The target was the molybdopterin synthase sulfur carrier subunit from unclassified Euryarchaeota.

Target sequence: MNDAGGVKITLLAFGPLAETLNWKRNELTVPHSTKIDAVLRILEIDEWKSQGLLVAINGLRCGFEAELGQGDELALLPPVSGG

Starting nanobody, numbered sequentially along the chain: QVQLVESGGGLVQPGGSLRLSCAASGSTATVNIMGWYRQAPGKQRELVAHIHILGRTKYADSVKGRFTISRDNAKNTVYLQMNSLKPEDTAVYYCNENALVSVGPGGTSSKEVDSWGQGTQVTVSS

All structures and binding outcomes described here were predicted by computation, and none was measured.

The first design combined L54K in CDR2 with T108H in CDR3 and was a far poorer predicted binder than the starting nanobody. L54 had rested against the target's W23, N26, L28 and L43, while the backbone of T108 had hydrogen-bonded to target S33. The variant had no reliable modelled pose. A charged lysine plausibly suited that largely nonpolar patch badly, although the two effects could not be separated.

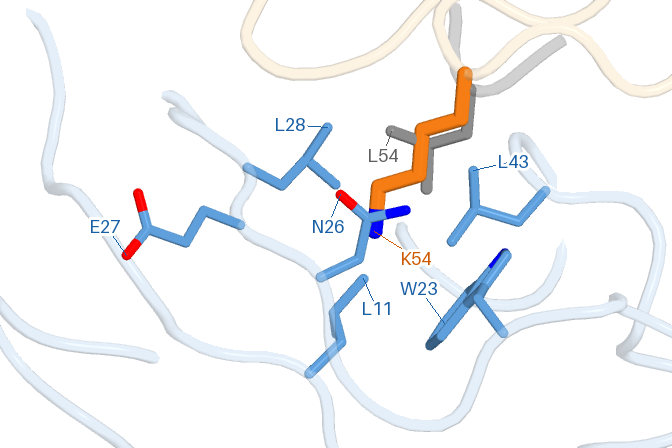
L54K is overlaid on the earlier pose near target W23, N26, L28 and L43, with the old side chain gray, the new one orange and target residues blue. Dashes in these pictures mark polar contacts in a single prediction; only those that persist from model to model count as bonds in the text.

Pairing N32L in CDR1 with E112Y in CDR3 also gave a much poorer predicted binder, with no dependable placement on the target. N32 had only grazed target I42, but E112 had formed a salt bridge with R41 in a target helix. Tyrosine cannot supply that negative charge, which offered one likely explanation.

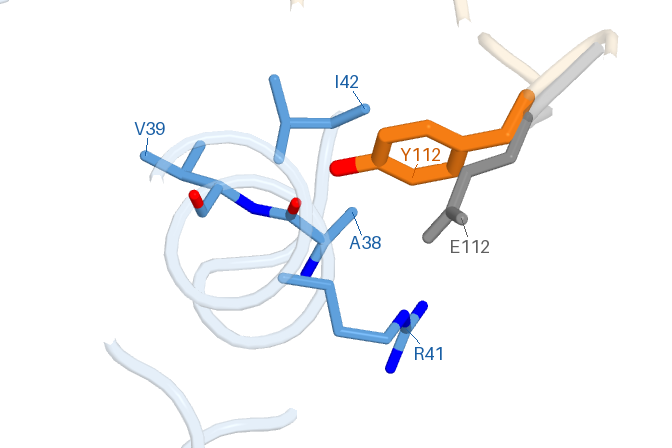
E112Y is overlaid on the earlier pose beside target A38, R41 and I42.

With R56Q in CDR2 and L100P in CDR3, the nanobody was again a far poorer predicted binder. R56 had lain at the edge of target T20, L43 and E44, whereas L100 had packed against target P31, A38 and I42. No convincing complex emerged. Proline has less reach than leucine and constrains the backbone, so it may have both removed packing and reshaped the loop.

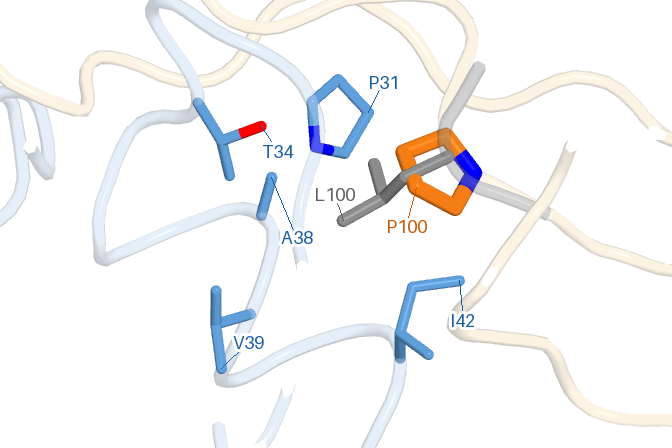
L100P is overlaid on the earlier pose among target P31, A38 and I42.

The next design carried T30V in CDR1 with T108E and S110N in CDR3, and it fell far below the start as a predicted binder. Binder T30 had hydrogen-bonded to the backbone of target T29, a bond that a valine side chain cannot make. T108 and S110 had bonded to target S33 and T34, respectively. With the new pose uncertain, the loss could not be assigned to any one substitution.

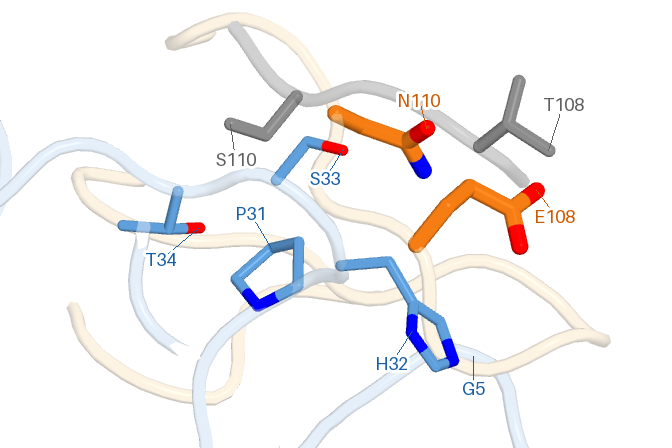
S110N and T108E are overlaid on the earlier pose along target P31, H32, S33 and T34.

V31I, in CDR1, made a better predicted binder. Valine had packed against target L28, V30 and I42, and isoleucine kept those neighbors while reaching target V39. Elsewhere, binder R56 settled against target T20 and binder N98 against target I42. The extra carbon may have improved the nonpolar fit in this setting, and the variant became the best design so far.

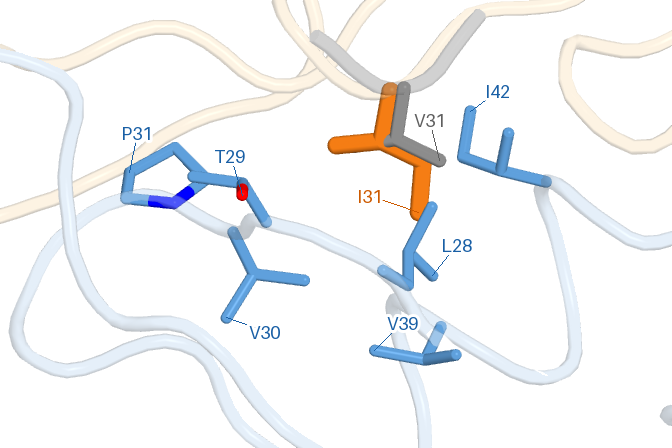
V31I is shown among target L28, V30, V39 and I42.

Adding A99V in CDR3 produced a much poorer predicted binder. Alanine had made only glancing contact with target I42, and the valine variant could not be positioned with confidence. So slight a contact did not explain the loss. A branched side chain may have crowded this site or disturbed the base of the loop.

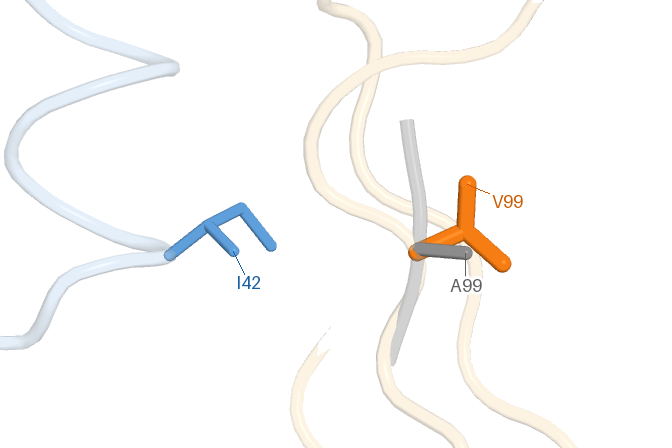
A99V is overlaid on the earlier pose next to target I42.

G106F, farther along CDR3, yielded a comparable predicted binder. Neither glycine nor phenylalanine touched the target consistently, so the ring added no interface. Binder R56 gave up its packing and backbone hydrogen bond at target T20 and bonded to the backbone of target E44 instead. The substitution was not kept at this stage.

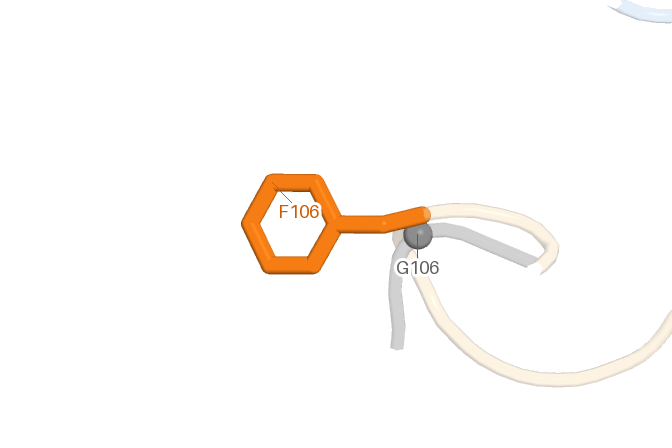
G106F is shown with no target residue close enough to draw.

A design with I53L in CDR2 and E112D in CDR3 was a far poorer predicted binder than the best design so far, and its pose was unresolved. I53 had merely brushed target L28 and L43, while E112 had paired with target R41. Aspartate preserves the charge but is one carbon shorter, so reach may have mattered. An effect of the leucine on CDR2 remained possible.

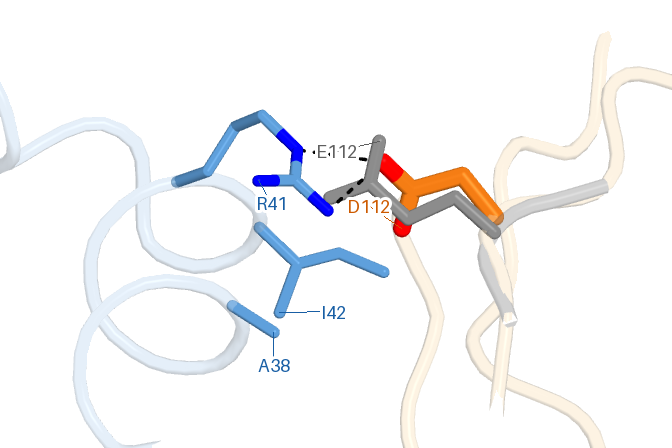
E112D is shown near target A38, R41 and I42.

T108R left the nanobody about as good a predicted binder as before. Arginine retained the hydrogen bond to target S33, which came from the binder's backbone and so needed no particular side chain. Binder R56 lost its contacts with target T20 at no evident cost. Threonine was retained.

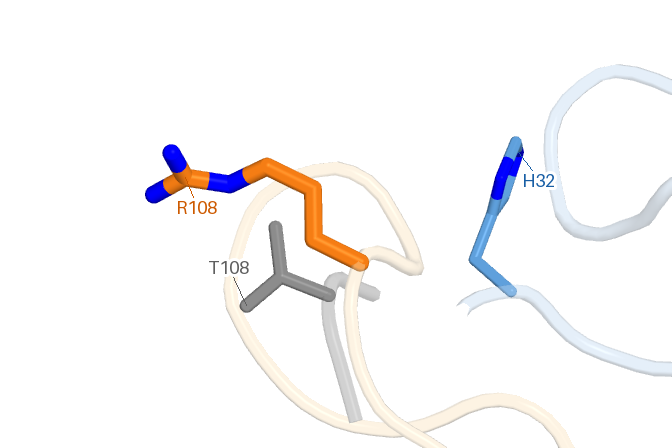
T108R is shown beside target H32.

A better predicted binder came from H52N in CDR2. Histidine had simply packed against target L43, whereas asparagine hydrogen-bonded to the backbone of L43 and to target E44. The small amide appeared to match these polar groups well enough to outweigh the loss of binder I31's contact with target V39 and binder R56's contacts with target T20. H52N joined V31I in the best design so far.

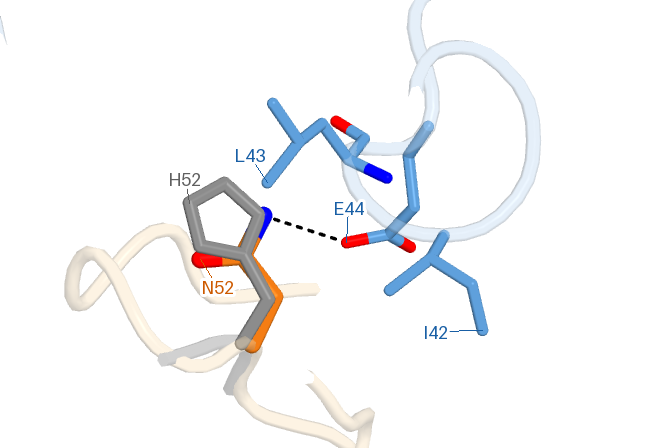
H52N is shown against target I42, L43 and E44.

Combining N52D with A99Y gave a much poorer predicted binder, for which no trustworthy pose was found. Aspartate lacks the amide hydrogens that asparagine could donate to the target's L43 backbone and E44, and it would bring a negative charge close to that glutamate. Tyrosine also added bulk beside target I42, at a position where even valine had fared badly. Either could have accounted for the result.

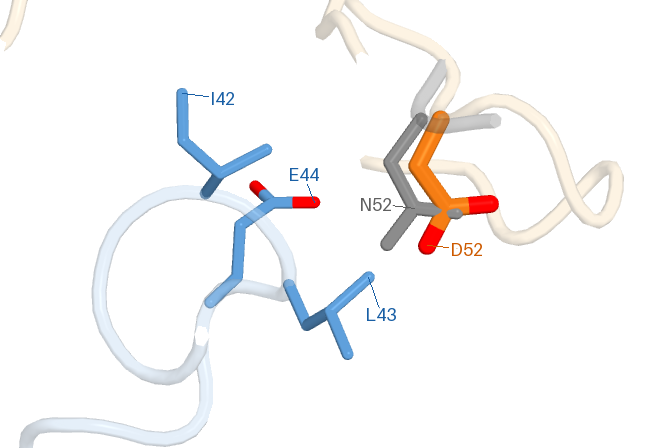
N52D is overlaid on the earlier pose near target I42, L43 and E44.

I53V together with S110N made a better predicted binder. Valine, like isoleucine, only skimmed target L28 and L43. Asparagine kept the serine's packing on target P31 but exchanged its hydrogen bond to T34 for bonds to the backbone of H32 and S33 in the same target loop. New packing also appeared between binder I31 and target V39, binder N52 and target L43, and binder L100 and target T34.

Both substitutions were carried forward, though neither was tested alone. The result suggested that S110N had not by itself caused the earlier loss with T30V and T108E.

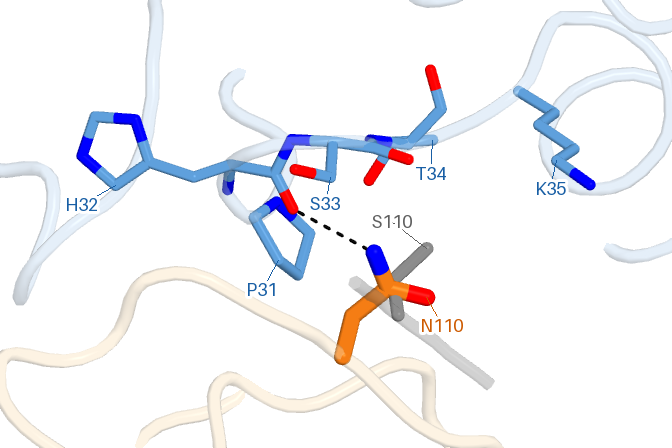
S110N is shown along target P31, H32, S33 and T34.

The design with T108S was an essentially equivalent predicted binder. Serine preserved the backbone hydrogen bond to target S33, just as arginine had. The threonine methyl group therefore seemed dispensable, but removing it offered no advantage, and T108 stayed.

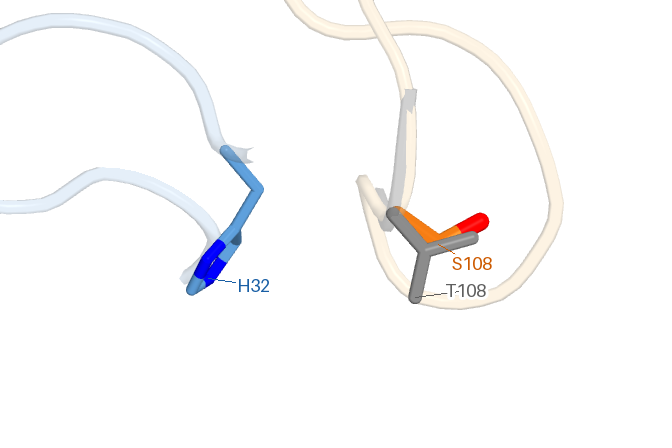
T108S is shown next to target H32.

L54D, S102F and G107L together resulted in a far poorer predicted binder. L54 had been packed against target W23, N26 and L43. In CDR3, S102 had lightly touched target A4, G5 and P31, and G107 had skirted target G5 and H32. The variant lacked a credible pose. As with lysine earlier, a charge at position 54 was a plausible cause, though the larger CDR3 side chains may have contributed.

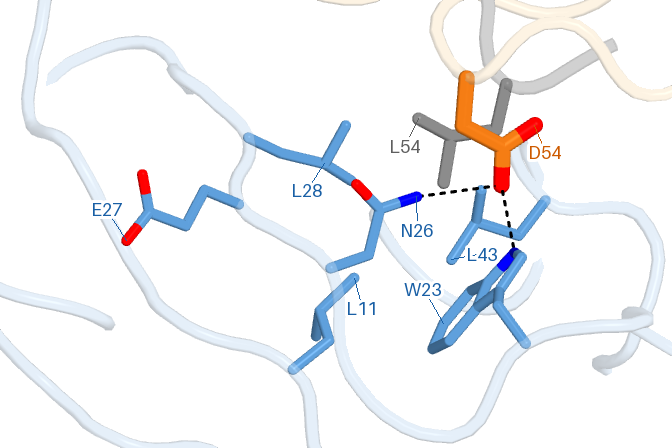
L54D is shown near target W23, N26, L28 and L43.

The next design introduced I31A, N98H and G106F, and it was a better predicted binder. Alanine kept contact with target L28 but gave up the isoleucine's contacts with V30, V39 and I42. Histidine at 98, like asparagine, scarcely met target I42, and F106 made no lasting contact. Meanwhile, binder L100 gained packing on target V30 and I42, and binder E112 on target R41, while binder N52 lost its packing on target L43.

A smaller residue at 31 may have let CDR3 settle onto surface that CDR1 had occupied. Since valine had been less favorable than isoleucine, however, smaller was not simply better, and the accompanying changes may have mattered. G106F alone had made little difference in an earlier background. All three entered the best design so far.

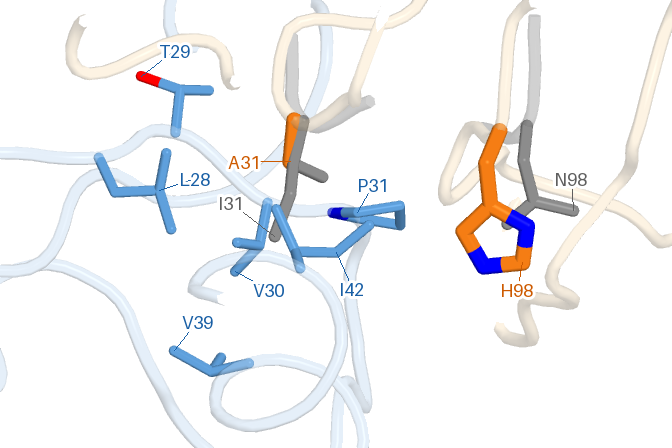
I31A and N98H are shown with target L28, V30, V39 and I42.

N110T gave a predicted binder of much the same quality. Threonine kept the packing on target P31 and the bond to the H32 backbone, but traded the bond to the S33 backbone for packing and a hydrogen bond at T34. Binder L100 lost contact with target V30 and T34. These gains and losses apparently balanced, and asparagine was kept.

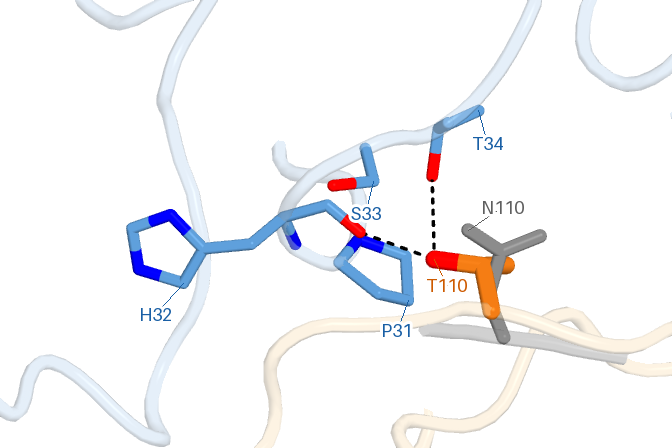
N110T is shown along target P31, H32, S33 and T34.

With N32H, G107F and S109Y, the design became a much poorer predicted binder. The binder's new histidine remained marginal to target I42, F107 hardly touched target H32, and Y109 lost the serine's faint contact with that same residue. Binder T108 no longer bonded to target S33, and binder L100 left target V30. The added rings may have displaced CDR3 without supplying packing in return.

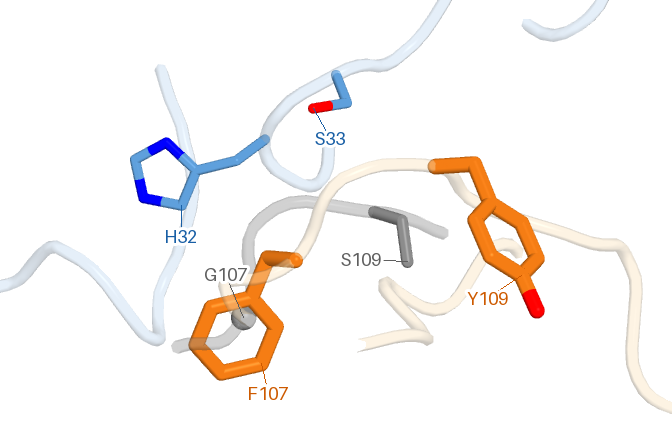
G107F and S109Y are shown near target H32 and S33.

S102F on its own made a poorer predicted binder. Serine had only just reached target P31, whereas phenylalanine packed against both P31 and H32. The contacts did not explain the decline, and they showed that additional packing need not improve a prediction. Serine was retained.

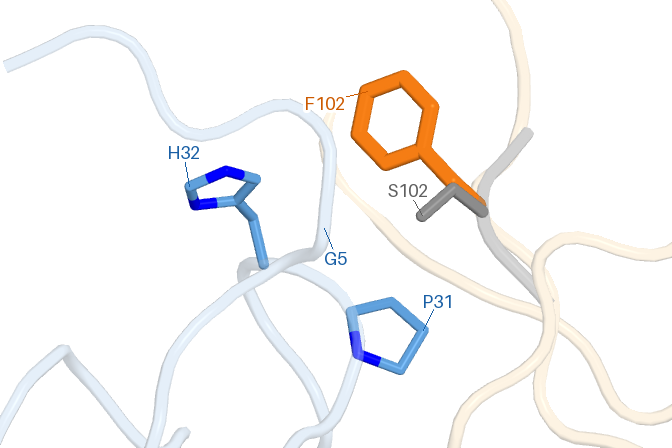
S102F is shown beside target G5, P31 and H32.

The best design overall was the one that introduced I31A, N98H and G106F. It differed from the starting nanobody by V31A, H52N, I53V, N98H, G106F and S110N, and it was a far better predicted binder, with a confidently modelled interface.

Final sequence: QVQLVESGGGLVQPGGSLRLSCAASGSTATANIMGWYRQAPGKQRELVAHINVLGRTKYADSVKGRFTISRDNAKNTVYLQMNSLKPEDTAVYYCNEHALVSVGPFGTSNKEVDSWGQGTQVTVSS

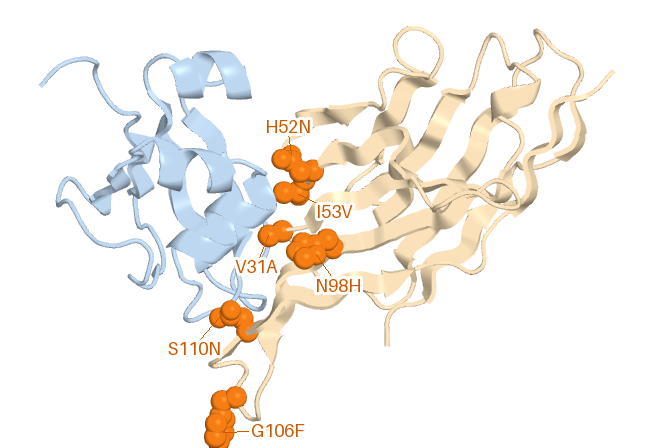
The final complex is shown with the target pale blue, the binder pale orange and the side chains that differ from the start as orange spheres.

Taken together, the predictions favored nonpolar packing bordered by well-placed polar groups. Binder L100 covered target V30, P31, T34, A38 and I42, binder L54 lay against target W23, N26 and L43, and binder I33 met target I42 and E44. Position 31 favored a nonpolar side chain by target L28, with a size that appeared to depend on its surroundings.

Among the polar positions, the predictions favored glutamate at 112 opposite target R41, threonine at 30 by the target's T29 backbone, and asparagine or threonine at 110 along the target loop from P31 to T34. Binder H50 hydrogen-bonded to target E44, and binder R56 to its backbone. A neutral amide was preferred to histidine at 52, although its bonds were not among the final model's main contacts. Position 108 bonded through its backbone and accepted threonine, serine or arginine.

The predictions argued against enlarging A99 or placing phenylalanine at 102, both of which were tested singly. On the weaker evidence of combined substitutions, they also disfavored a charge at 54, aspartate at 52, proline at 100, shortening or neutralizing E112, and bulky side chains at 107 and 109.